# A two-helix minibinder against a Capnocytophaga protein

The target is an integron-associated effector binding protein domain-containing protein from Capnocytophaga, possibly just one domain of it.

Target sequence: MSKHLERLNNIYWSFSKKYYNTVEEFKKDIEEYNLSCENEKEWRLDELVVDEPKIEMQYMAWVDPEHILPNEELMEDDDIFEEEPDDDEYGYQVELAATLLPDNGKSFLGYELLMKVHNQQANKELGDHVFYEGTEIERGENGIAILPIYCGS

Starting binder, 67 residues: MDYLNDPEFRELVLEELKDHVEYKGKKIERLAKKNPEKFFKLLPRILVFVLRYARFRFEKRQKQKQQ

The predicted pose of the binder on its target:
């Protein structure tokens, strides 16, 4: 079981298209967000939260083909882009699996993980499901840690 | 755990099902009309997600009740 997953599920955040270049930049913004919300739970993520050298992030987004990044795959059929878009403005609503690696090669600090989750989605339209609600760890067939990202509106 | 028989869990399942169907509404409608094979592939995936998310929220609420 990963350490401190509960804090990862206590923190509040709103995903956006802002890309973060450093954990310190991300930490400043998300801490200010939680202070402004007067979050009374233990939410600070200065500790390790996932003791895995690799994880698979699963999330939903609206995409065109150019939005698919090298470290992610569609969880949909291979031919989805041959079909009509699901929406005239937003394109195709898909589920994605992205491989995330920690900077130290071994484990994720909480702010690092959530920054990488945020950045993975930053080039994509999320619609009204931008409010992070938490995650959990499941095991895939190859033993990889799978983290579904739960969002609300 | 007997959460499957808990009325609060069943209400969360219904809430999340409604929300997810509304969120994917255009896709569901299009596939139902024009690509029934993919429509029937989509439905089980929605259900799996809804049940997983409802369980996550249910467990979170039970923790909050313990202080």
């Amino acid at each position: 079981m990963s350490k401190h997953l509960e804090r990862l599920n206590n923190i509040y955040w709103s995903f956006s298209k802002k890309y973060y270049n450093t954990v310190e930049e991300f930490k400043k913004d998300i801490e200010e967000y939680n202070l402004s919300c007067e979050n009374e739970k233990e939410w600070r993520l200065d500790e390790l939260v996932v003791d895995e050298p690799k994880i698979e992030m699963q999330y939903m987004a609206w995409v065109d083909p150019e939005h698919i990044l090298p470290n992610e795959e569609l969880m949909e059929d291979d031919d989805i882009f041959e079909e009509e878009p699901d929406d005239d403005e937003y394109g195709y609503q898909v589920e994605l699996a992205a491989t995330l690696l920690p900077d130290n090669g071994k484990s994720f600090l909480g702010y690092e993980l959530l920054m990488k989750v945020h950045n993975q989605q930053a080039n994509k339209e999320l619609g009204d499901h931008v409010f992070y609600e938490g995650t959990e760890i499941e095991r895939g067939e190859n033993g990889i840690a799978i983290l579904p990202i739960y969002c609300g509106s | 755990m007997d959460y499957l028989n808990d009325p609060e869990f069943r209400e969360l399942v219904l809430e999340e099902l409604k929300d997810h169907v509304e969120y994917k509404g255009k896709k569901i409608e299009r596939l139902a009309k024009k690509n029934p094979e993919k429509f029937f592939k989509l439905l089980p995936r929605i259900l799996v997600f809804v049940l997983r998310y409802a369980r996550f929220r249910f467990e979170k609420r039970q923790k909050q009740k313990q202080q």

The target's site combines strands bearing M60, Q93, E95, E133 and Y150 with loops rich in aspartate and glutamate. The binder meets it with two helices. All structures and outcomes here come from prediction, and none is a measured affinity.

Each candidate is compared with the baseline, the best design so far. Substituted residues belong to the binder, and their contact partners to the target.

## Helix 2 and the target's strands

Problem: R45 forms salt bridges with target E76 and E95, while F49 rests on M60 and Y150. What does R45K+F49L do?

Solution: The modelled interaction gets stronger, and this candidate becomes the baseline. K45 only grazes M75, and L49 only grazes M60 and E95. Binder R57 gains a salt bridge to E133, but the contacts do not readily explain the gain or divide it between the substitutions.

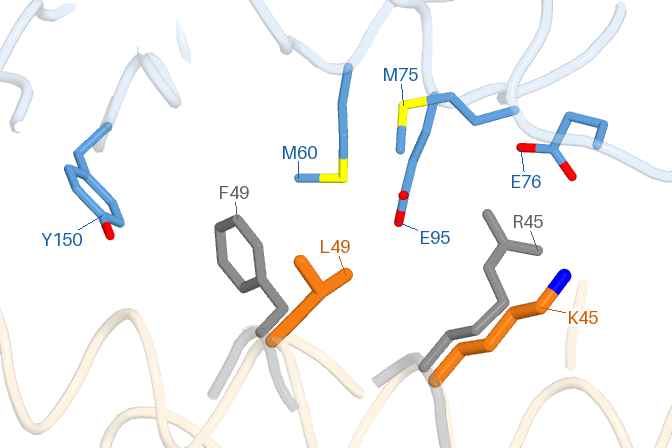
R45K+F49L near target M60, E76, E95 and Y150, with old side chains gray, new ones orange and target residues blue. These views use one predicted model apiece and draw its polar contacts as dashes; a bond that most other predictions lack is treated as absent in the text.

Problem: Y53 lies against target Y150. How does Y53K fare?

Solution: It is predicted to bind much more tightly and is carried forward. K53 still lies on Y150, and adds a salt bridge to E133 and a hydrogen bond to the C151 backbone. Lysine's slim chain probably fits here especially well, covering the ring while placing its amine between two partners.

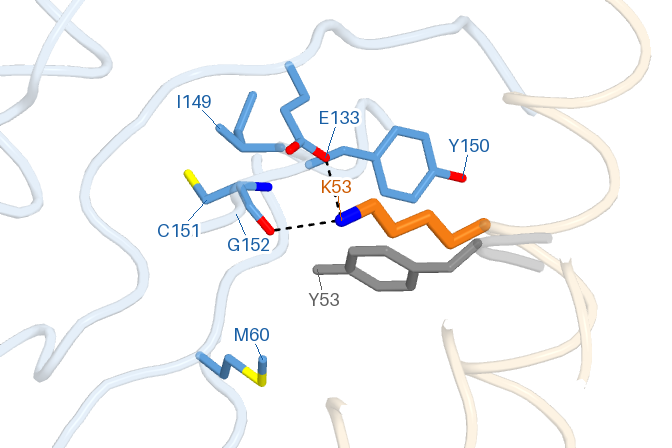
Y53K with target E133, Y150 and C151.

Problem: Binder K41 brushes target D77, and K53 holds E133, Y150 and C151. What follows from K41H+K53N?

Solution: The modelled interaction gets much weaker, and the pose shifts. H41 still brushes D77, but N53 keeps only Y150. Short, neutral asparagine is the likelier cause, though it is not tested alone.

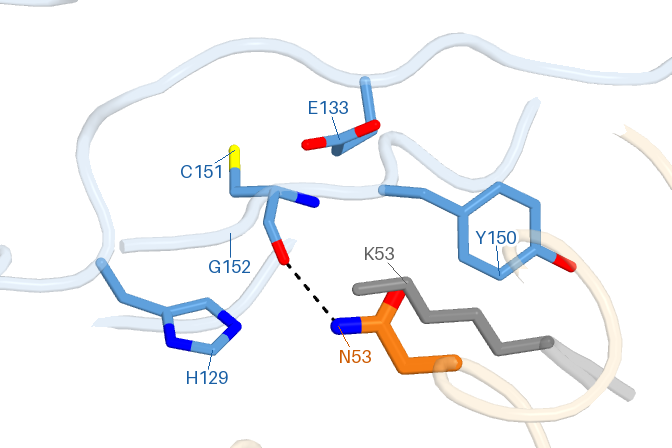
K53N with target E133, Y150 and C151.

Problem: L49 contacts target E95 in this baseline, and F56 sits against N9, G134, E136 and Y150. What about L49H+F56I?

Solution: The pair is computed to be strongly unfavorable. H49 lies against Y150, while I56 retains only N9 and Y150. Isoleucine may cover too little of this surface, but histidine could also contribute.

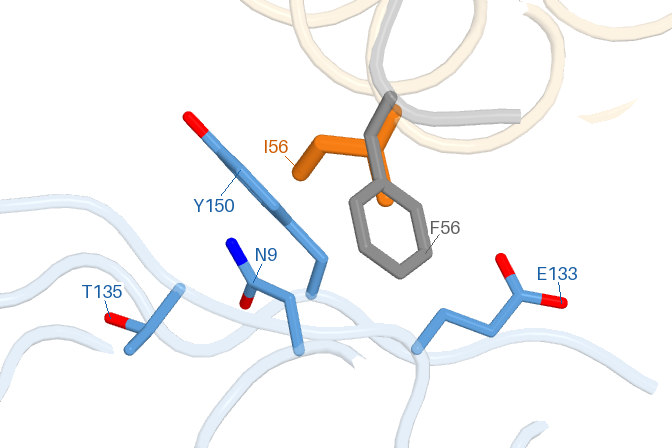
F56I near target N9 and Y150, with the old binder laid onto the new pose.

Problem: R55 pairs with target E136 and E138. How does R55N compare?

Solution: Predicted binding is weaker. N55 finds no lasting partner, probably because it lacks both the reach and the charge to meet these glutamates.

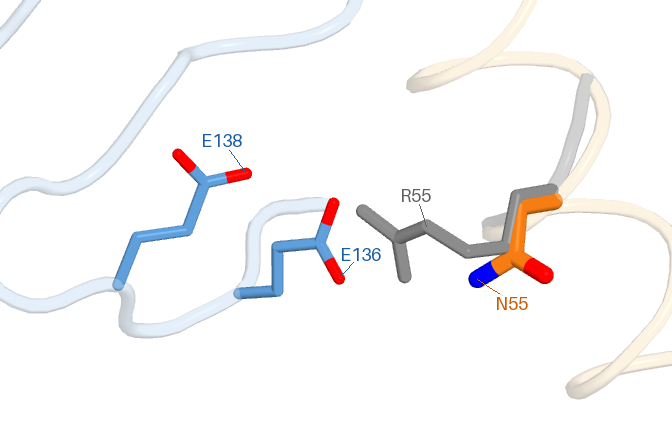
R55N with target E136 and E138.

## The acidic loops and the surface around Y150

Problem: K27 pairs with target E76, lies against D86 and hydrogen-bonds to the Q93 backbone. Binder K41 skims D77. What is the effect of K27T+K41H?

Solution: This candidate is predicted to bind far more weakly. T27 just reaches Q93, and H41 has no stable contact. Losing K27's three partners plausibly matters most, although both substitutions remove positive charge near acidic residues.

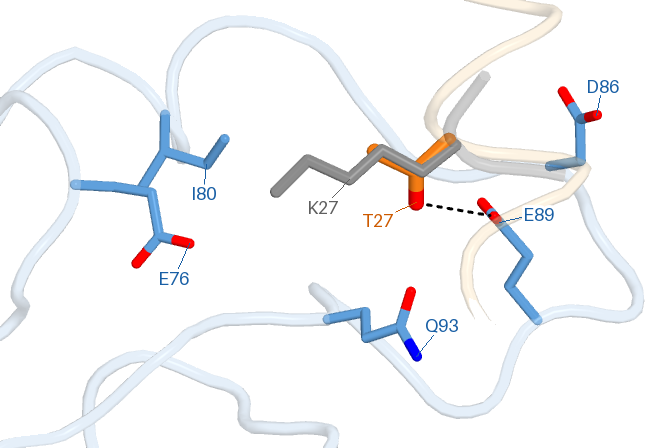
K27T with target E76, D86 and Q93.

Problem: R30 forms salt bridges with target E83 and D86 and touches E84. F56 covers N9, G134, E136 and Y150. What does R30S+F56Y bring?

Solution: The modelled interaction weakens sharply. S30 loses the loop, whereas Y56 keeps most of its packing and hydrogen-bonds to N9 and the E133 backbone. That points toward the missing arginine, without clearing the tyrosine.

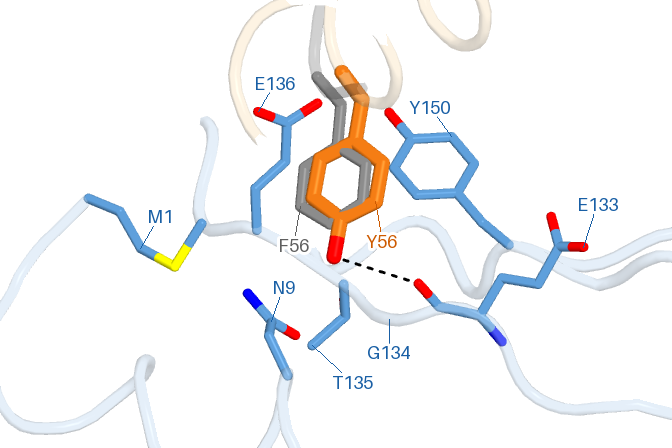
F56Y with target N9, E133, G134 and Y150.

Problem: L49 touches target E95, and F56 spans the surface from N9 to Y150. How does L49E+F56V fare?

Solution: It is computed to be highly unfavorable, and no reliable pose emerges, so new contacts cannot be read. Valine may be too small to replace the ring, but the two effects are not separated.

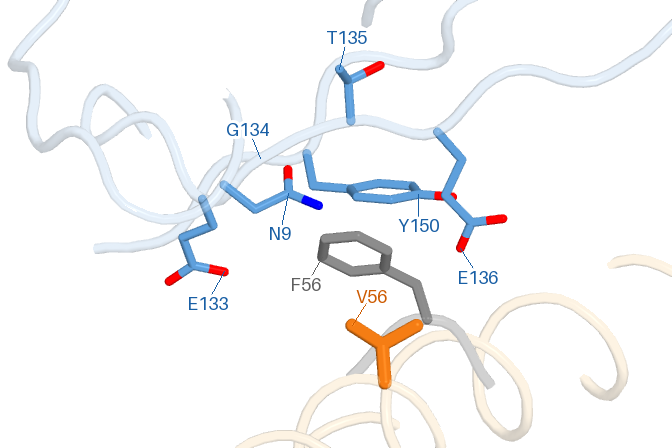
F56V with target N9, G134, E136 and Y150.

Problem: K53 pairs with target E133, and both K53 and F56 rest on Y150. What happens with K53L+F56R?

Solution: Predicted binding is far weaker, and the binder's placement is uncertain. Leucine cannot form a salt bridge and arginine has no aromatic ring, so both contact patches may be disrupted.

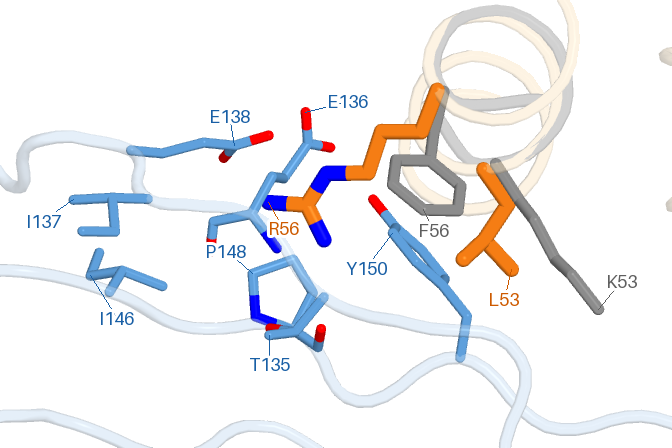
K53L+F56R laid onto the earlier design's pose, near target E136, E138 and Y150.

## The strand face beneath both helices

Problem: Y23 nestles among target M60, W62, Q93, L126 and H129, hydrogen-bonding to W62 and the L126 backbone. R52 contacts Q58, E138 and P148. What does Y23Q+R52M do?

Solution: The modelled interaction gets much weaker. Q23 keeps only H129, and M52 only P148. The lost tyrosine contacts are a plausible cause, though the lost E138 salt bridge may contribute.

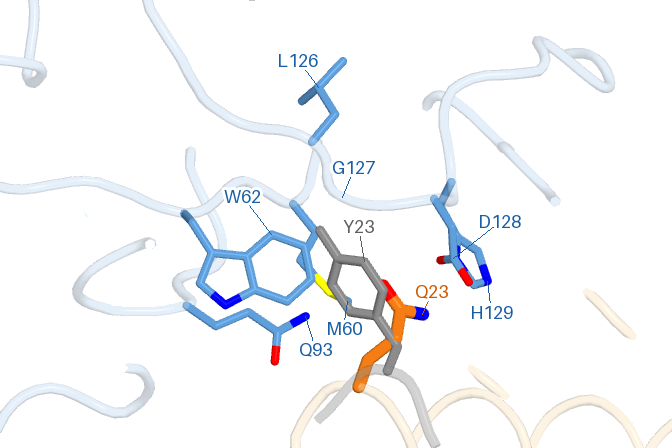
Y23Q with target M60, W62, L126 and H129.

Problem: K53 engages target E133, Y150 and C151, while Q64 grazes the target's K41. How does K53R+Q64N compare?

Solution: It is predicted to bind much more weakly. Both new residues keep their predecessors' partners, so the local contacts offer no explanation. Farther away, binder H20, Y23 and K24 lose some packing.

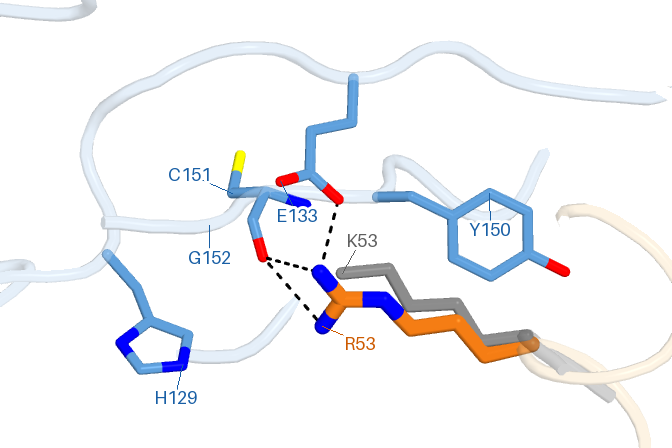
K53R with target E133, Y150 and C151.

Problem: K24 hydrogen-bonds to target Q93 and pairs with E95. R52 meets Q58, E138 and P148. What comes of K24F+R52L?

Solution: Predicted binding is about the same, and the baseline stays. F24 lies on M60 and Q93, while L52 only skims E136 and Y150. Either the new packing offsets the lost salt bridges, or those bridges contribute little.

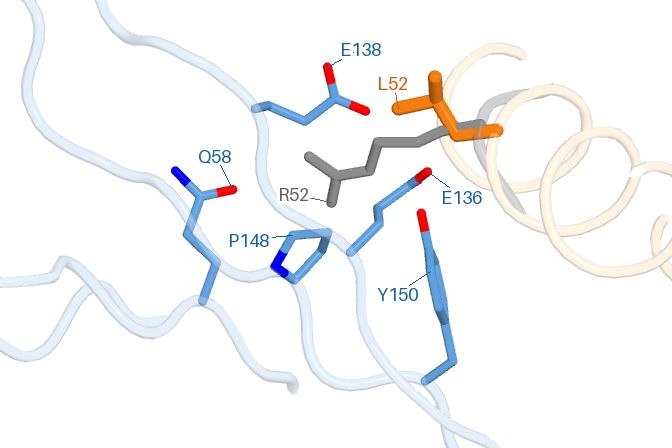
R52L with target Q58, E136, E138 and Y150.

Problem: F56 contacts target N9, G134, E136 and Y150. What does F56L do alone?

Solution: It is computed to be strongly unfavorable. L56 keeps G134 and Y150 and reaches M1, but loses N9 and E136. Being hydrophobic is apparently not enough, and the broad, flat ring probably matters.

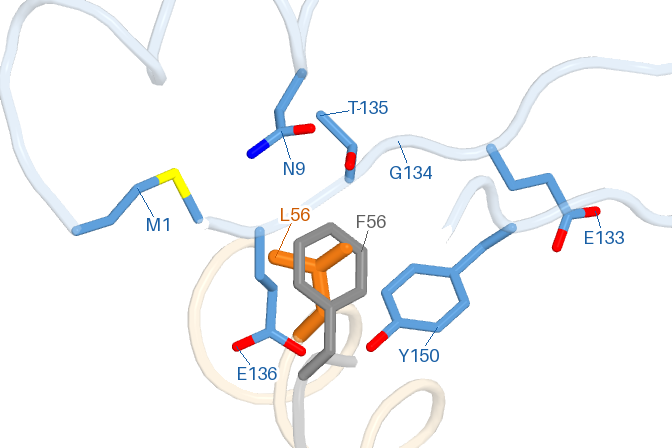
F56L with target M1, N9, G134 and Y150.

Problem: K53 ties together target E133, Y150 and the C151 backbone. How does K53R fare alone?

Solution: The modelled interaction gets far weaker, so the earlier loss does not require Q64N. R53 keeps all three partners, leaving the cause unclear. Its bulkier tip may unsettle the fit, since binder H20 and K24 again lose packing.

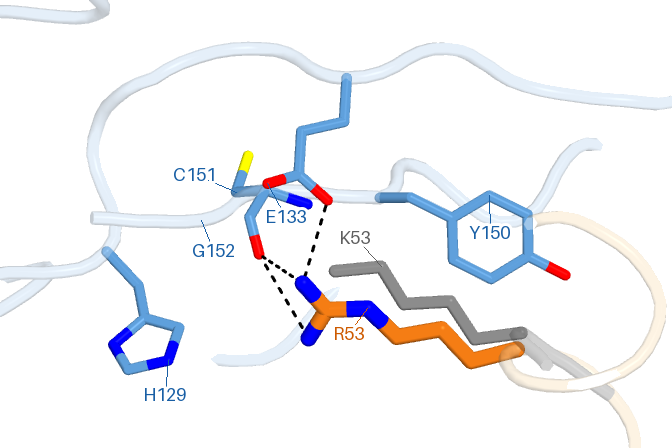
K53R alone, with target E133, Y150 and C151.

## Helix 1 and positions along helix 2

Problem: Y23 sits by target M60 and W62 and hydrogen-bonds to the L126 backbone. R30 contacts E83, E84 and D86. What is the result of Y23W+R30K?

Solution: Predicted binding drops steeply. W23 retains most of the packing but trades the hydrogen bonds to W62 and L126 for one to H129. K30 holds only D86. Both keep their chemical class, so exact shape may matter at either position.

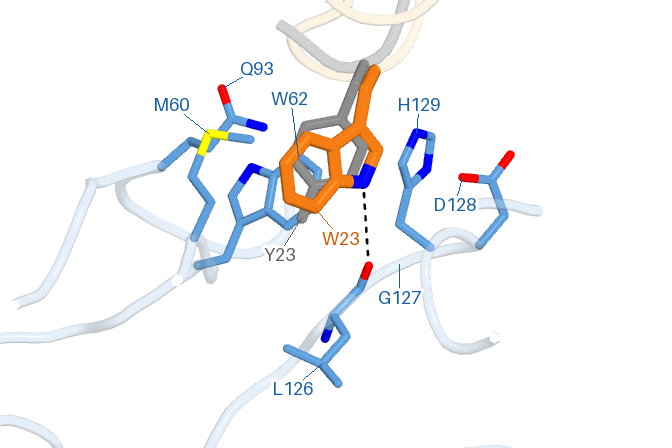
Y23W with target M60, W62, L126 and H129.

Problem: K26 pairs with target D87, and R30 with E83 and D86. How does K26H+R30W compare?

Solution: This candidate is predicted to bind far more weakly. The pose shifts, and neither new ring makes a lasting contact. Removing two positive charges probably releases the acidic loop.

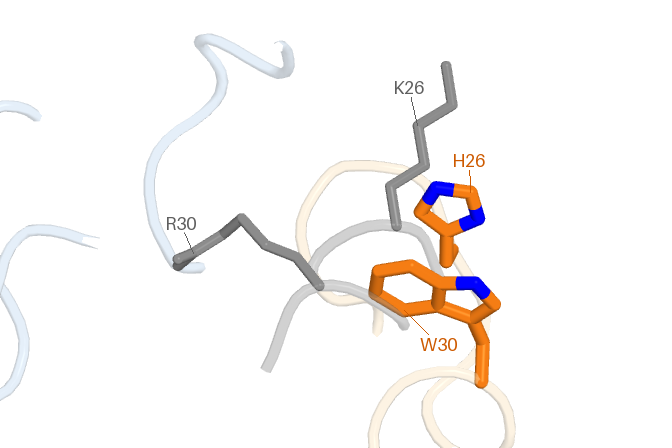
K26H+R30W, with the old binder laid onto the new pose and no target residue near enough to draw.

Problem: F40 has no regular target contact, while K53 meets E133, Y150 and C151. What does F40E+K53Y do?

Solution: The modelled interaction gets much weaker. E40 stays away from the target, and Y53 keeps only Y150. Undoing the favorable Y53K could account for this, though F40E might also disturb the binder's fold.

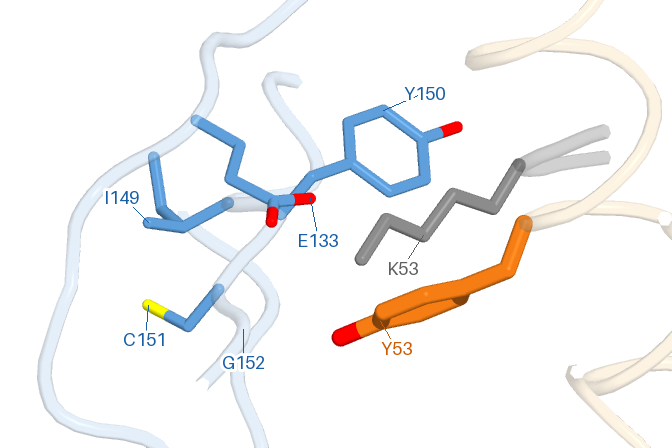
K53Y with target E133, Y150 and C151.

Problem: K24 contacts target Q93 and pairs with E95, which L49 also touches. How does K24Q+L49E fare?

Solution: It is predicted to bind more tightly and becomes the baseline. Q24 lies against M60 and Q93, and binder K26 moves from D87 to D88 and E89. These contacts may help, but E49 sits near the like-charged E95, so the gain is not fully explained and neither substitution earns sole credit. Tolerance of E49 here suggests that F56V drove the earlier L49E+F56V loss.

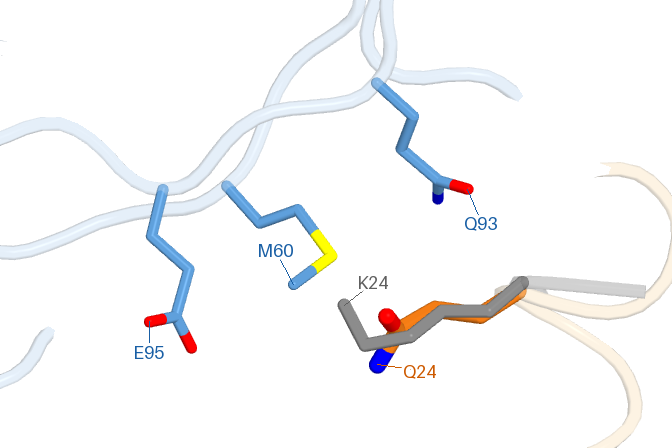
K24Q with target M60, Q93 and E95.

Problem: In this baseline, K34 pairs with target D86, and K63 grazes M1. What follows from K34Q+K63R?

Solution: The modelled interaction is essentially unchanged, so neither substitution is kept. Q34 hydrogen-bonds to E84, and R63 rests on M1. These positions at the edge of the interface may simply exchange comparable contacts.

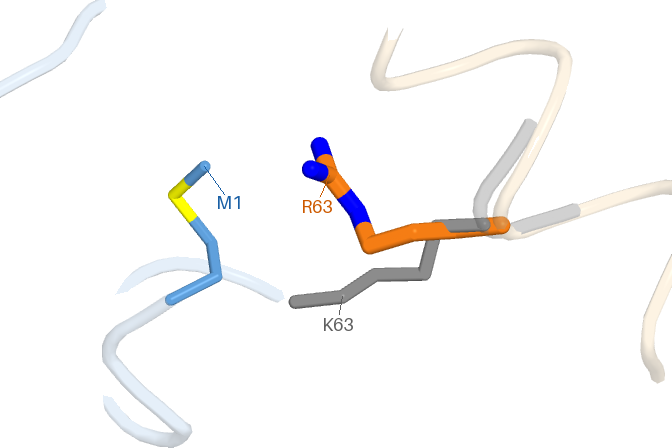
K63R with target M1.

## What this target wants

The best design carries K24Q+R45K+F49E+Y53K relative to the start. It has a confidently modelled interface and is predicted to bind much more tightly than the starting binder.

Final sequence: MDYLNDPEFRELVLEELKDHVEYQGKKIERLAKKNPEKFFKLLPKILVEVLRKARFRFEKRQKQKQQ

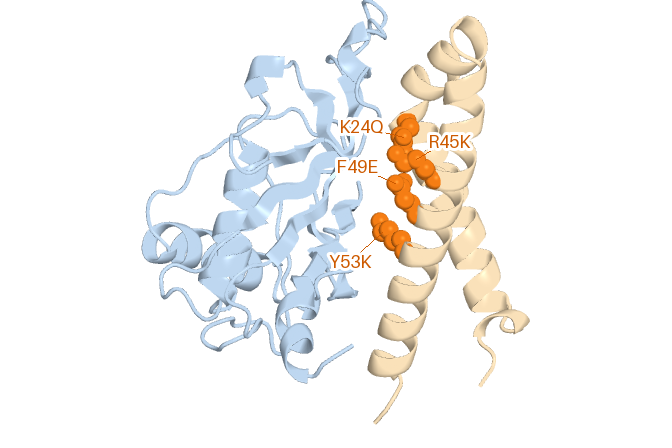
The final complex, with the target pale blue, the binder pale orange and side chains that differ from the start as orange spheres.

On helix 2, the predictions favor lysine at 53, against target E133, Y150 and C151, and phenylalanine at 56, across N9, G134, E136 and Y150. They also favor a long, positive side chain at 55, near E136. Single substitutions support all three choices.

On helix 1, they favor tyrosine at 23, beside target M60, W62 and H129, and the positive K26, K27 and R30 facing the acidic loops. This evidence is less direct, because it comes from paired substitutions. Binder positions 24, 34, 45, 49, 52 and 63 appear more tolerant, at least in the combinations tried.

The predictions argue against removing the ring at 56, shortening or neutralizing the side chains that reach the acidic loops, and assuming that similar residues are interchangeable. Even arginine for lysine at 53 carries a large computed cost.